# Editing a nanobody against a bacterial proteic killer suppression protein

The target is a bacterial proteic killer suppression protein, or possibly one domain of it.

Target sequence: MIKSFRDRRTAAIARGTPSRKLPRDIQRTALKKLRQLEAATNLDDLRIPPGNRLEALRGNREGQHSIRINSQWRICFRFHDGDAHDVEIVDYH

Starting nanobody (VHH): QLQLVESGGGLVQAGGSMRLSCAASRNIINYFMGWHRQAPGKQRELVAKINRSRTKYADSVKGRFTISRDNTKNTVYLQMNSLKVEDTAVYYCAALLVFSAELYWGQGTQVTVSS

The two are predicted to dock like this:
């Protein structure tokens, strides 16, 4: 279950509301990935489909994980007890 | 395409029990299944989910509600015990196809808890 978002644009996408602050062409895929994150009961649920490329992050994002929206954009989050926290759509140029 | 039909809703006294059923039009083994509810004037909220054998509940229903699935009947259940007036809502079955994240909803069943 998603318990918190890092920003308003991510929360809007999760509700199914378009955001002007994100590229139009990623928003449908981002919503699908957020639905997968909402449905997950543990991290292993997010390894399917493999295109999610579930990854534990390092450095300034230590303690976070990501799943990919596309080659550039990701959803970053903290995950524990079946809940996702600080959920954020992030540009990974 | 997946069709979902909820049944078992109705009127119940506070403290009572009720069991909801969600019949799916095809095999549900590749779906994450869940129950959501929407009270008047409120946003739809997650109540319970089941991913294979793993379950998760909203804090407001923990210890009172149980989600289960019967893959041989393509059916998901919500057993609701110790019902409260604040549980009054339309209850919706939801299915998320694991591979594509396609989301399907039932039409809902009304649950009304009277004091």

Numbering is sequential along each chain, with no antibody scheme. The target's site centres on a partly helical stretch from Lys32 to Pro49, flanked by Met1 and an acidic patch at Asp81 and Asp83. All structures and effects on binding here come from computation, not experiment. Each variant is made from, and compared with, the current lead, the best design so far.

## p.Phe32Lys

In CDR1, p.Phe32Lys is expected to reduce affinity sharply. The original ring rests against target Ala39 and Asp45, whereas the variant cannot be placed reliably. Lysine could in principle pair with that aspartate, but aromatic packing probably matters more.

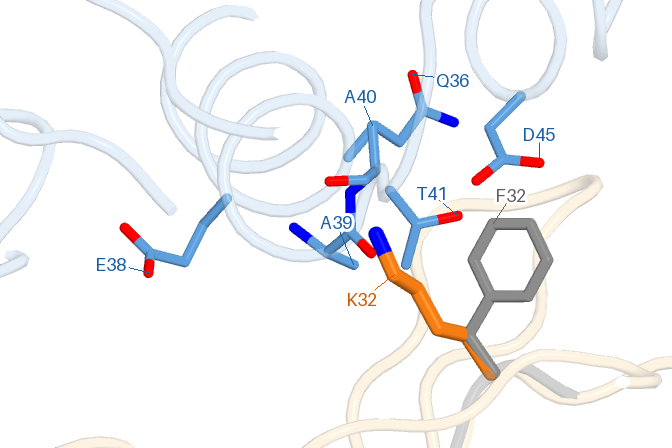
The p.Phe32Lys variant laid onto the earlier pose near target Ala39 and Asp45, with the old side chain gray, the new orange and target residues blue. The close-ups each come from a single predicted structure, whose polar contacts are dashed; the text goes by what most predictions agree on, which may be fewer bonds.

## p.Phe32Asn, p.Asn51His and p.Phe99Trp

Combining p.Phe32Asn, p.Asn51His and p.Phe99Trp, one per CDR, is also expected to reduce affinity greatly. Beforehand, binder Asn51 hydrogen-bonds to target Asp45 and the Ala39 backbone, and binder Phe99 meets target Ile48. No dependable pose emerges afterwards. Losing the CDR1 ring again is a plausible cause, though not isolated.

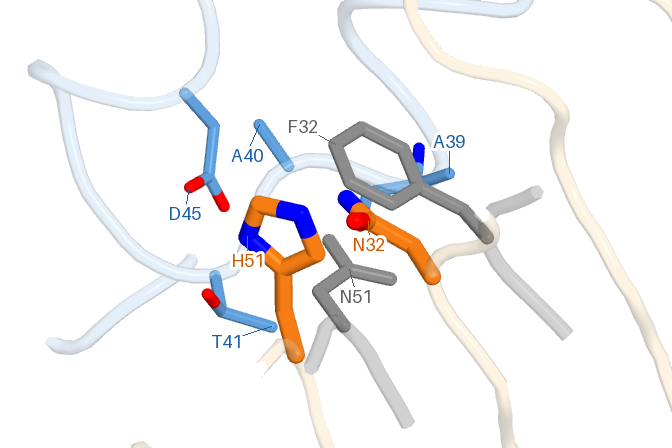
The p.Asn51His and p.Phe32Asn edits beside target Ala39, Thr41 and Asp45.

## p.Val98Phe, p.Phe99Glu and p.Ser100Glu

The CDR3 edits p.Val98Phe, p.Phe99Glu and p.Ser100Glu are expected to enhance affinity greatly, and this variant becomes the current lead. Where valine reached only target Ile48, binder Phe98 also covers target Gln36, Ala39 and Asp45, and its backbone hydrogen-bonds to that glutamine. Binder Glu99 lies against target Ile48 and Pro49, while binder position 100 still only grazes target Lys32. The larger ring may fill this surface better, outweighing contacts lost at binder Asn51, but the credit belongs to the set.

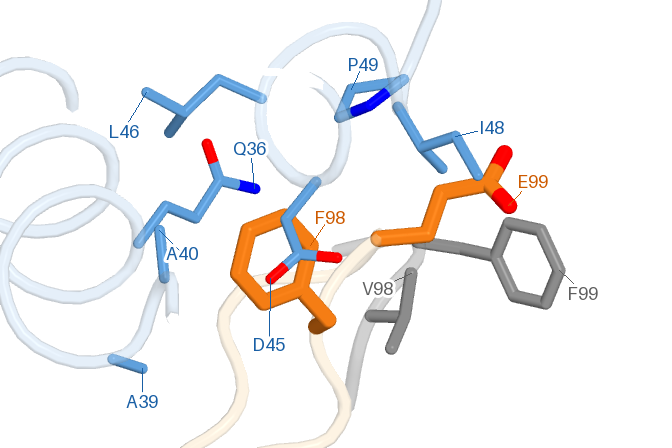
The p.Val98Phe and p.Phe99Glu edits with target Gln36, Ile48 and Pro49.

## p.Tyr57Leu

In CDR2, p.Tyr57Leu is expected to enhance affinity and is carried forward. Both side chains merely brush target Met1, so direct contacts do not explain the gain. The effect may be indirect: binder Lys49 gains a hydrogen bond to the target's Gly82 backbone, although binder Phe98 leaves target Ala39.

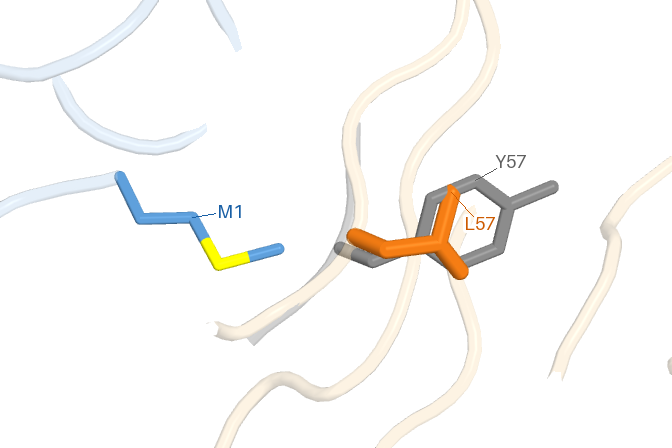
The p.Tyr57Leu edit beside target Met1.

## p.Asn51Tyr

Predicted affinity hardly moves with p.Asn51Tyr in CDR2, so the current lead stays. Asparagine now only skims target Thr41 and Asp45, and tyrosine skims just the threonine. A new hydrogen bond from binder Arg54 to that threonine brings no evident benefit.

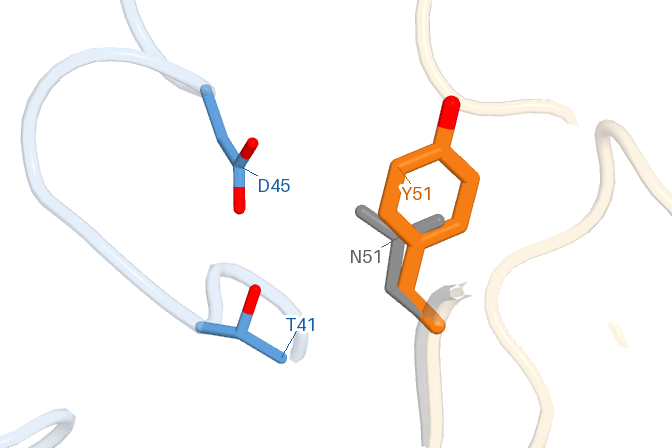
The p.Asn51Tyr edit near target Thr41 and Asp45.

## p.Leu57Asp

The edit p.Leu57Asp is expected to leave affinity about the same and is not kept. Aspartate, like leucine, scarcely reaches target Met1. Leucine's earlier advantage may therefore reflect removal of tyrosine more than a need for hydrophobicity.

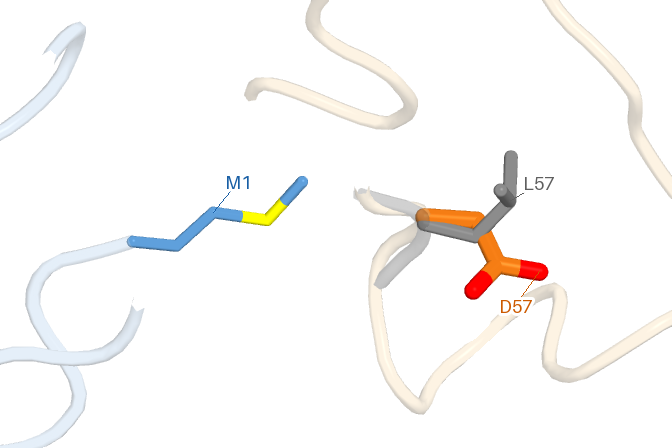
The p.Leu57Asp edit next to target Met1.

## p.Ile29Glu, p.Leu57Tyr and p.Leu97Asn

Together, p.Ile29Glu, p.Leu57Tyr and p.Leu97Asn are expected to reduce affinity substantially. Binder positions 29 (CDR1) and 97 (CDR3) have no persistent target contact before or after, and position 57 stays marginal. Binder Glu99 does lose target Pro49. The set reverses a favorable edit, and a polar residue at 97 might also unsettle CDR3.

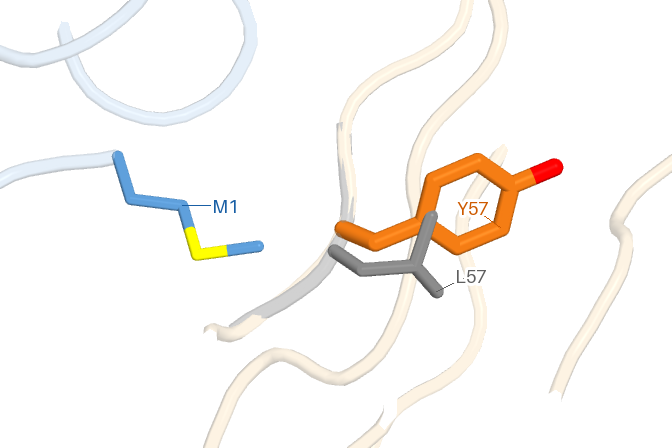
The p.Leu57Tyr edit with target Met1.

## p.Phe98Met

With p.Phe98Met, expected affinity is essentially unchanged, and phenylalanine is retained. Methionine gives up target Ile48 but preserves the backbone hydrogen bond to target Gln36 and packing against Gln36 and Asp45. A long, flexible nonpolar chain apparently substitutes for the ring.

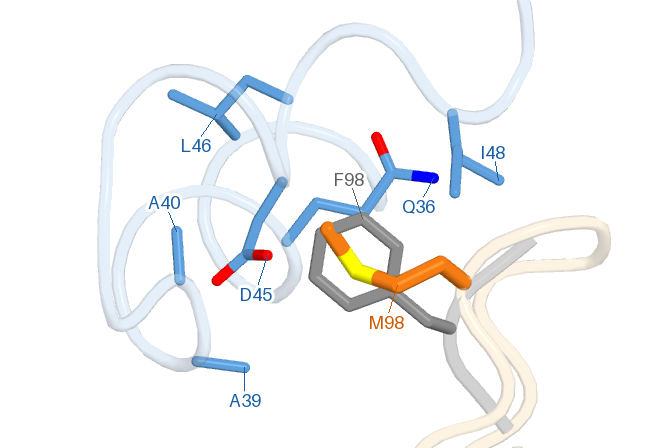
The p.Phe98Met edit among target Gln36, Asp45 and Ile48.

## p.Ser53Asp, p.Leu57Tyr and p.Leu97Asn

A large reduction in affinity is expected from p.Ser53Asp, p.Leu57Tyr and p.Leu97Asn. None of these positions engages the target firmly, yet binder Lys49 loses its bond to target Gly82, and binder Glu99 again loses target Pro49. The recurring edits at 57 and 97 are the likeliest cause.

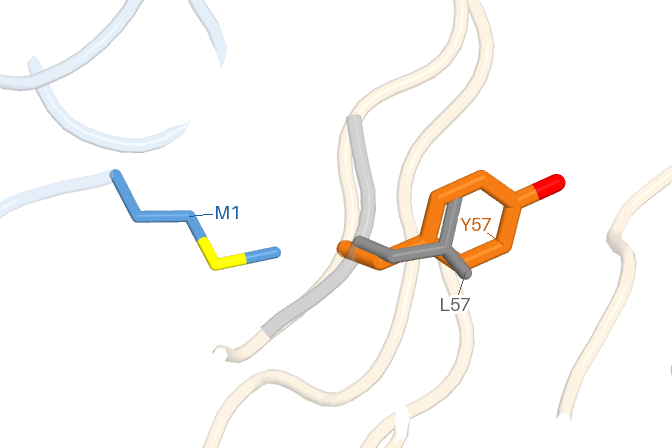
Target Met1 and the p.Leu57Tyr edit.

## p.Tyr31Phe, p.Phe98Leu and p.Leu103Glu

The variant carrying p.Tyr31Phe, p.Phe98Leu and p.Leu103Glu is expected to reduce affinity markedly. Binder position 31 makes no lasting contact either way. Binder Leu98 only grazes the surface phenylalanine covered and lacks its backbone hydrogen bond. Binder Glu103 adds a salt bridge to target Arg35, but an added charge pair need not repay lost packing.

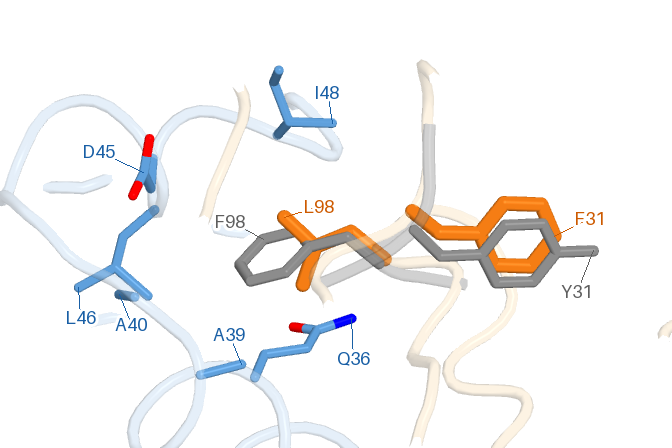
The p.Phe98Leu and p.Tyr31Phe edits with target Gln36, Asp45 and Ile48.

## p.Asn51Ile, p.Lys56Tyr and p.Leu97Asp

Predicted affinity falls steeply with p.Asn51Ile, p.Lys56Tyr and p.Leu97Asp. In the current lead, CDR2 Lys56 forms salt bridges with target Asp81 and Asp83, which tyrosine cannot reproduce. That loss could contribute, as could a charge at binder position 97, but there is no trustworthy pose to inspect.

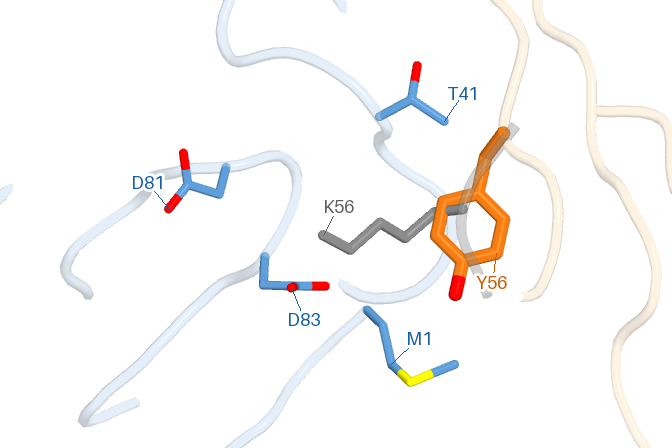
The p.Lys56Tyr edit near target Asp81 and Asp83.

## p.Ile29Glu, p.Asn51Tyr and p.Ser53Asp

Jointly, p.Ile29Glu, p.Asn51Tyr and p.Ser53Asp are expected to enhance affinity, and all enter the current lead. Binder Tyr51 settles against target Asp45, binder Arg54 hydrogen-bonds to target Thr41, and binder Phe98 extends over target Ala39 and Ala40. Neither new acidic residue holds a target contact. Since the tyrosine alone was neutral, they may help indirectly or in combination with it.

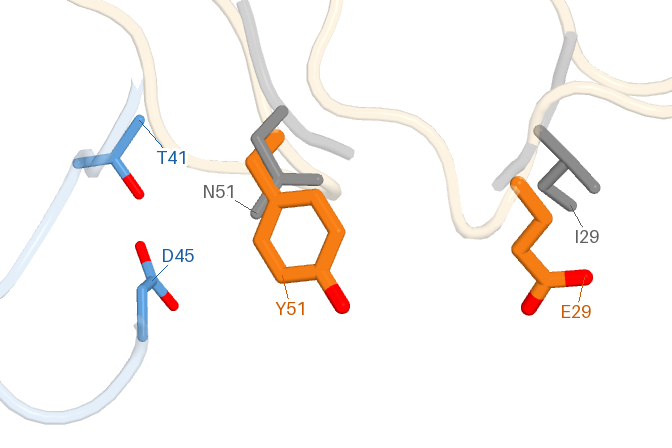
The p.Asn51Tyr and p.Ile29Glu edits with target Thr41 and Asp45.

## p.Lys49Leu, p.Lys56Pro and p.Phe98Pro

Introducing p.Lys49Leu, p.Lys56Pro and p.Phe98Pro is expected to reduce affinity severely. Binder Lys49, in CDR2, hydrogen-bonds to the target backbone at Glu38, Ala40 and Gly82, whereas leucine offers only packing. The prolines remove the binder's Lys56 salt bridges and Phe98 packing, and the pose shifts. Any of these losses could matter.

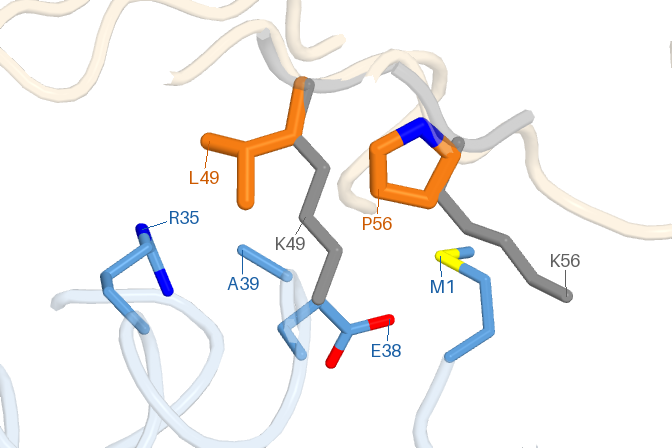
The p.Lys49Leu and p.Lys56Pro edits near target Met1, Glu38 and Ala39, with the old binder laid onto the new pose.

## p.Phe98Tyr

On its own, p.Phe98Tyr is expected to reduce affinity strongly. Tyrosine gains hydrogen bonds to the target backbone at Asp45 and Ile48 but stops packing against target Ala39, Ala40 and Asp45. Binder Phe32 also loses that aspartate. Accommodating the hydroxyl probably displaces the ring, costing more than the new bonds return.

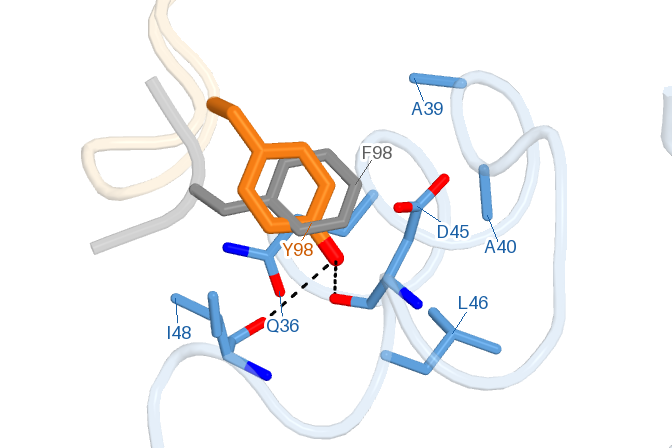
The p.Phe98Tyr edit among target Ala39, Ala40, Asp45 and Ile48.

## p.Lys49Asp, p.Leu57Phe and p.Leu103Gln

Much lower affinity is expected with p.Lys49Asp, p.Leu57Phe and p.Leu103Gln. Binder Asp49 loses lysine's bonds to the target backbone, plausibly because a carboxylate cannot donate hydrogen bonds to carbonyls. Binder Phe57 remains peripheral, and binder Gln103 gains a hydrogen bond to target Arg35. The charge reversal is the leading suspect, though not tested alone.

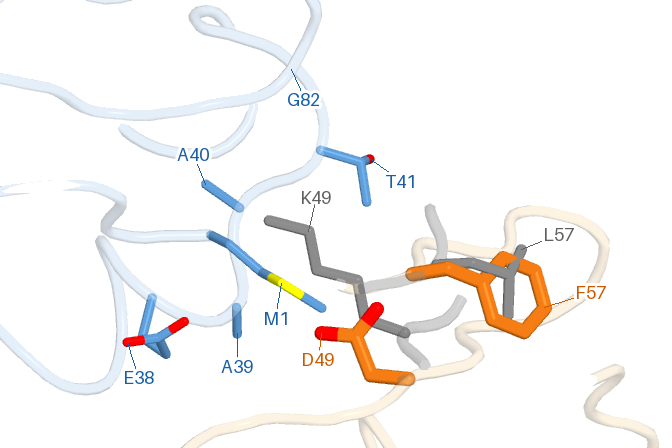
The p.Lys49Asp and p.Leu57Phe edits with target Met1, Glu38, Ala40 and Gly82.

## p.Lys49Trp

The single edit p.Lys49Trp is expected to reduce affinity greatly. Tryptophan leans on target Ala39 but makes none of lysine's hydrogen bonds, and binder Lys56 loses its salt bridge to target Asp81. This spot appears to need a slender, positively charged donor.

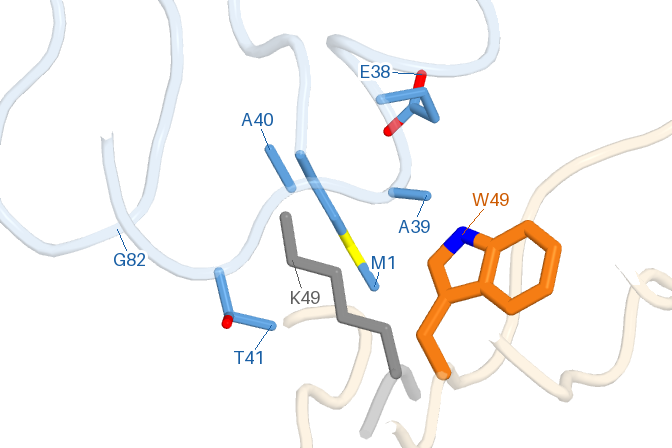
The p.Lys49Trp edit near target Glu38, Ala39, Ala40 and Gly82.

## The final design and what the target wants

The best design carries p.Ile29Glu, p.Asn51Tyr, p.Ser53Asp, p.Tyr57Leu, p.Val98Phe, p.Phe99Glu and p.Ser100Glu. Its predicted affinity is far above the starting nanobody's, and its interface is modelled with confidence.

Final sequence: QLQLVESGGGLVQAGGSMRLSCAASRNIENYFMGWHRQAPGKQRELVAKIYRDRTKLADSVKGRFTISRDNTKNTVYLQMNSLKVEDTAVYYCAALLFEEAELYWGQGTQVTVSS

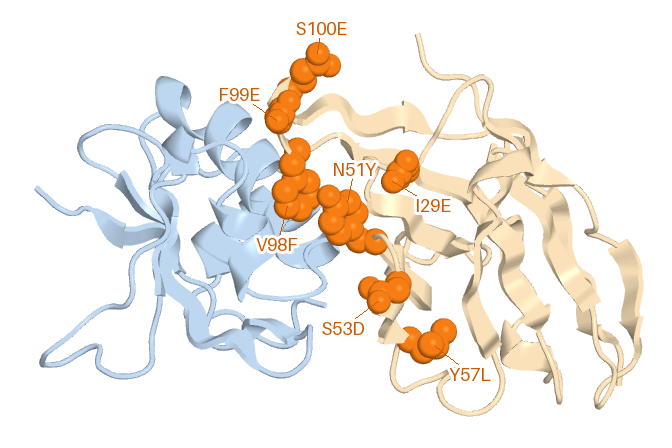
The final complex, with the target pale blue, the binder pale orange and side chains that differ from the start as orange spheres.

The predictions favor a binder with nonpolar packing around target Ala39 and Asp45: phenylalanine at binder position 32, and phenylalanine or possibly methionine at 98. They also favor binder Lys49 for bonding to the target backbone. Binder Lys56 complements the acidic patch and binder Leu103 rests on target Arg35, though neither was edited alone.

At binder position 57, leucine or aspartate is preferred to tyrosine, and binder Leu97 seems worth preserving despite lacking steady contact. The predictions disfavor lysine at binder position 32, tyrosine at 98 and replacement of Lys49. Against this target, a new hydrogen bond or salt bridge appears a poor trade for established packing.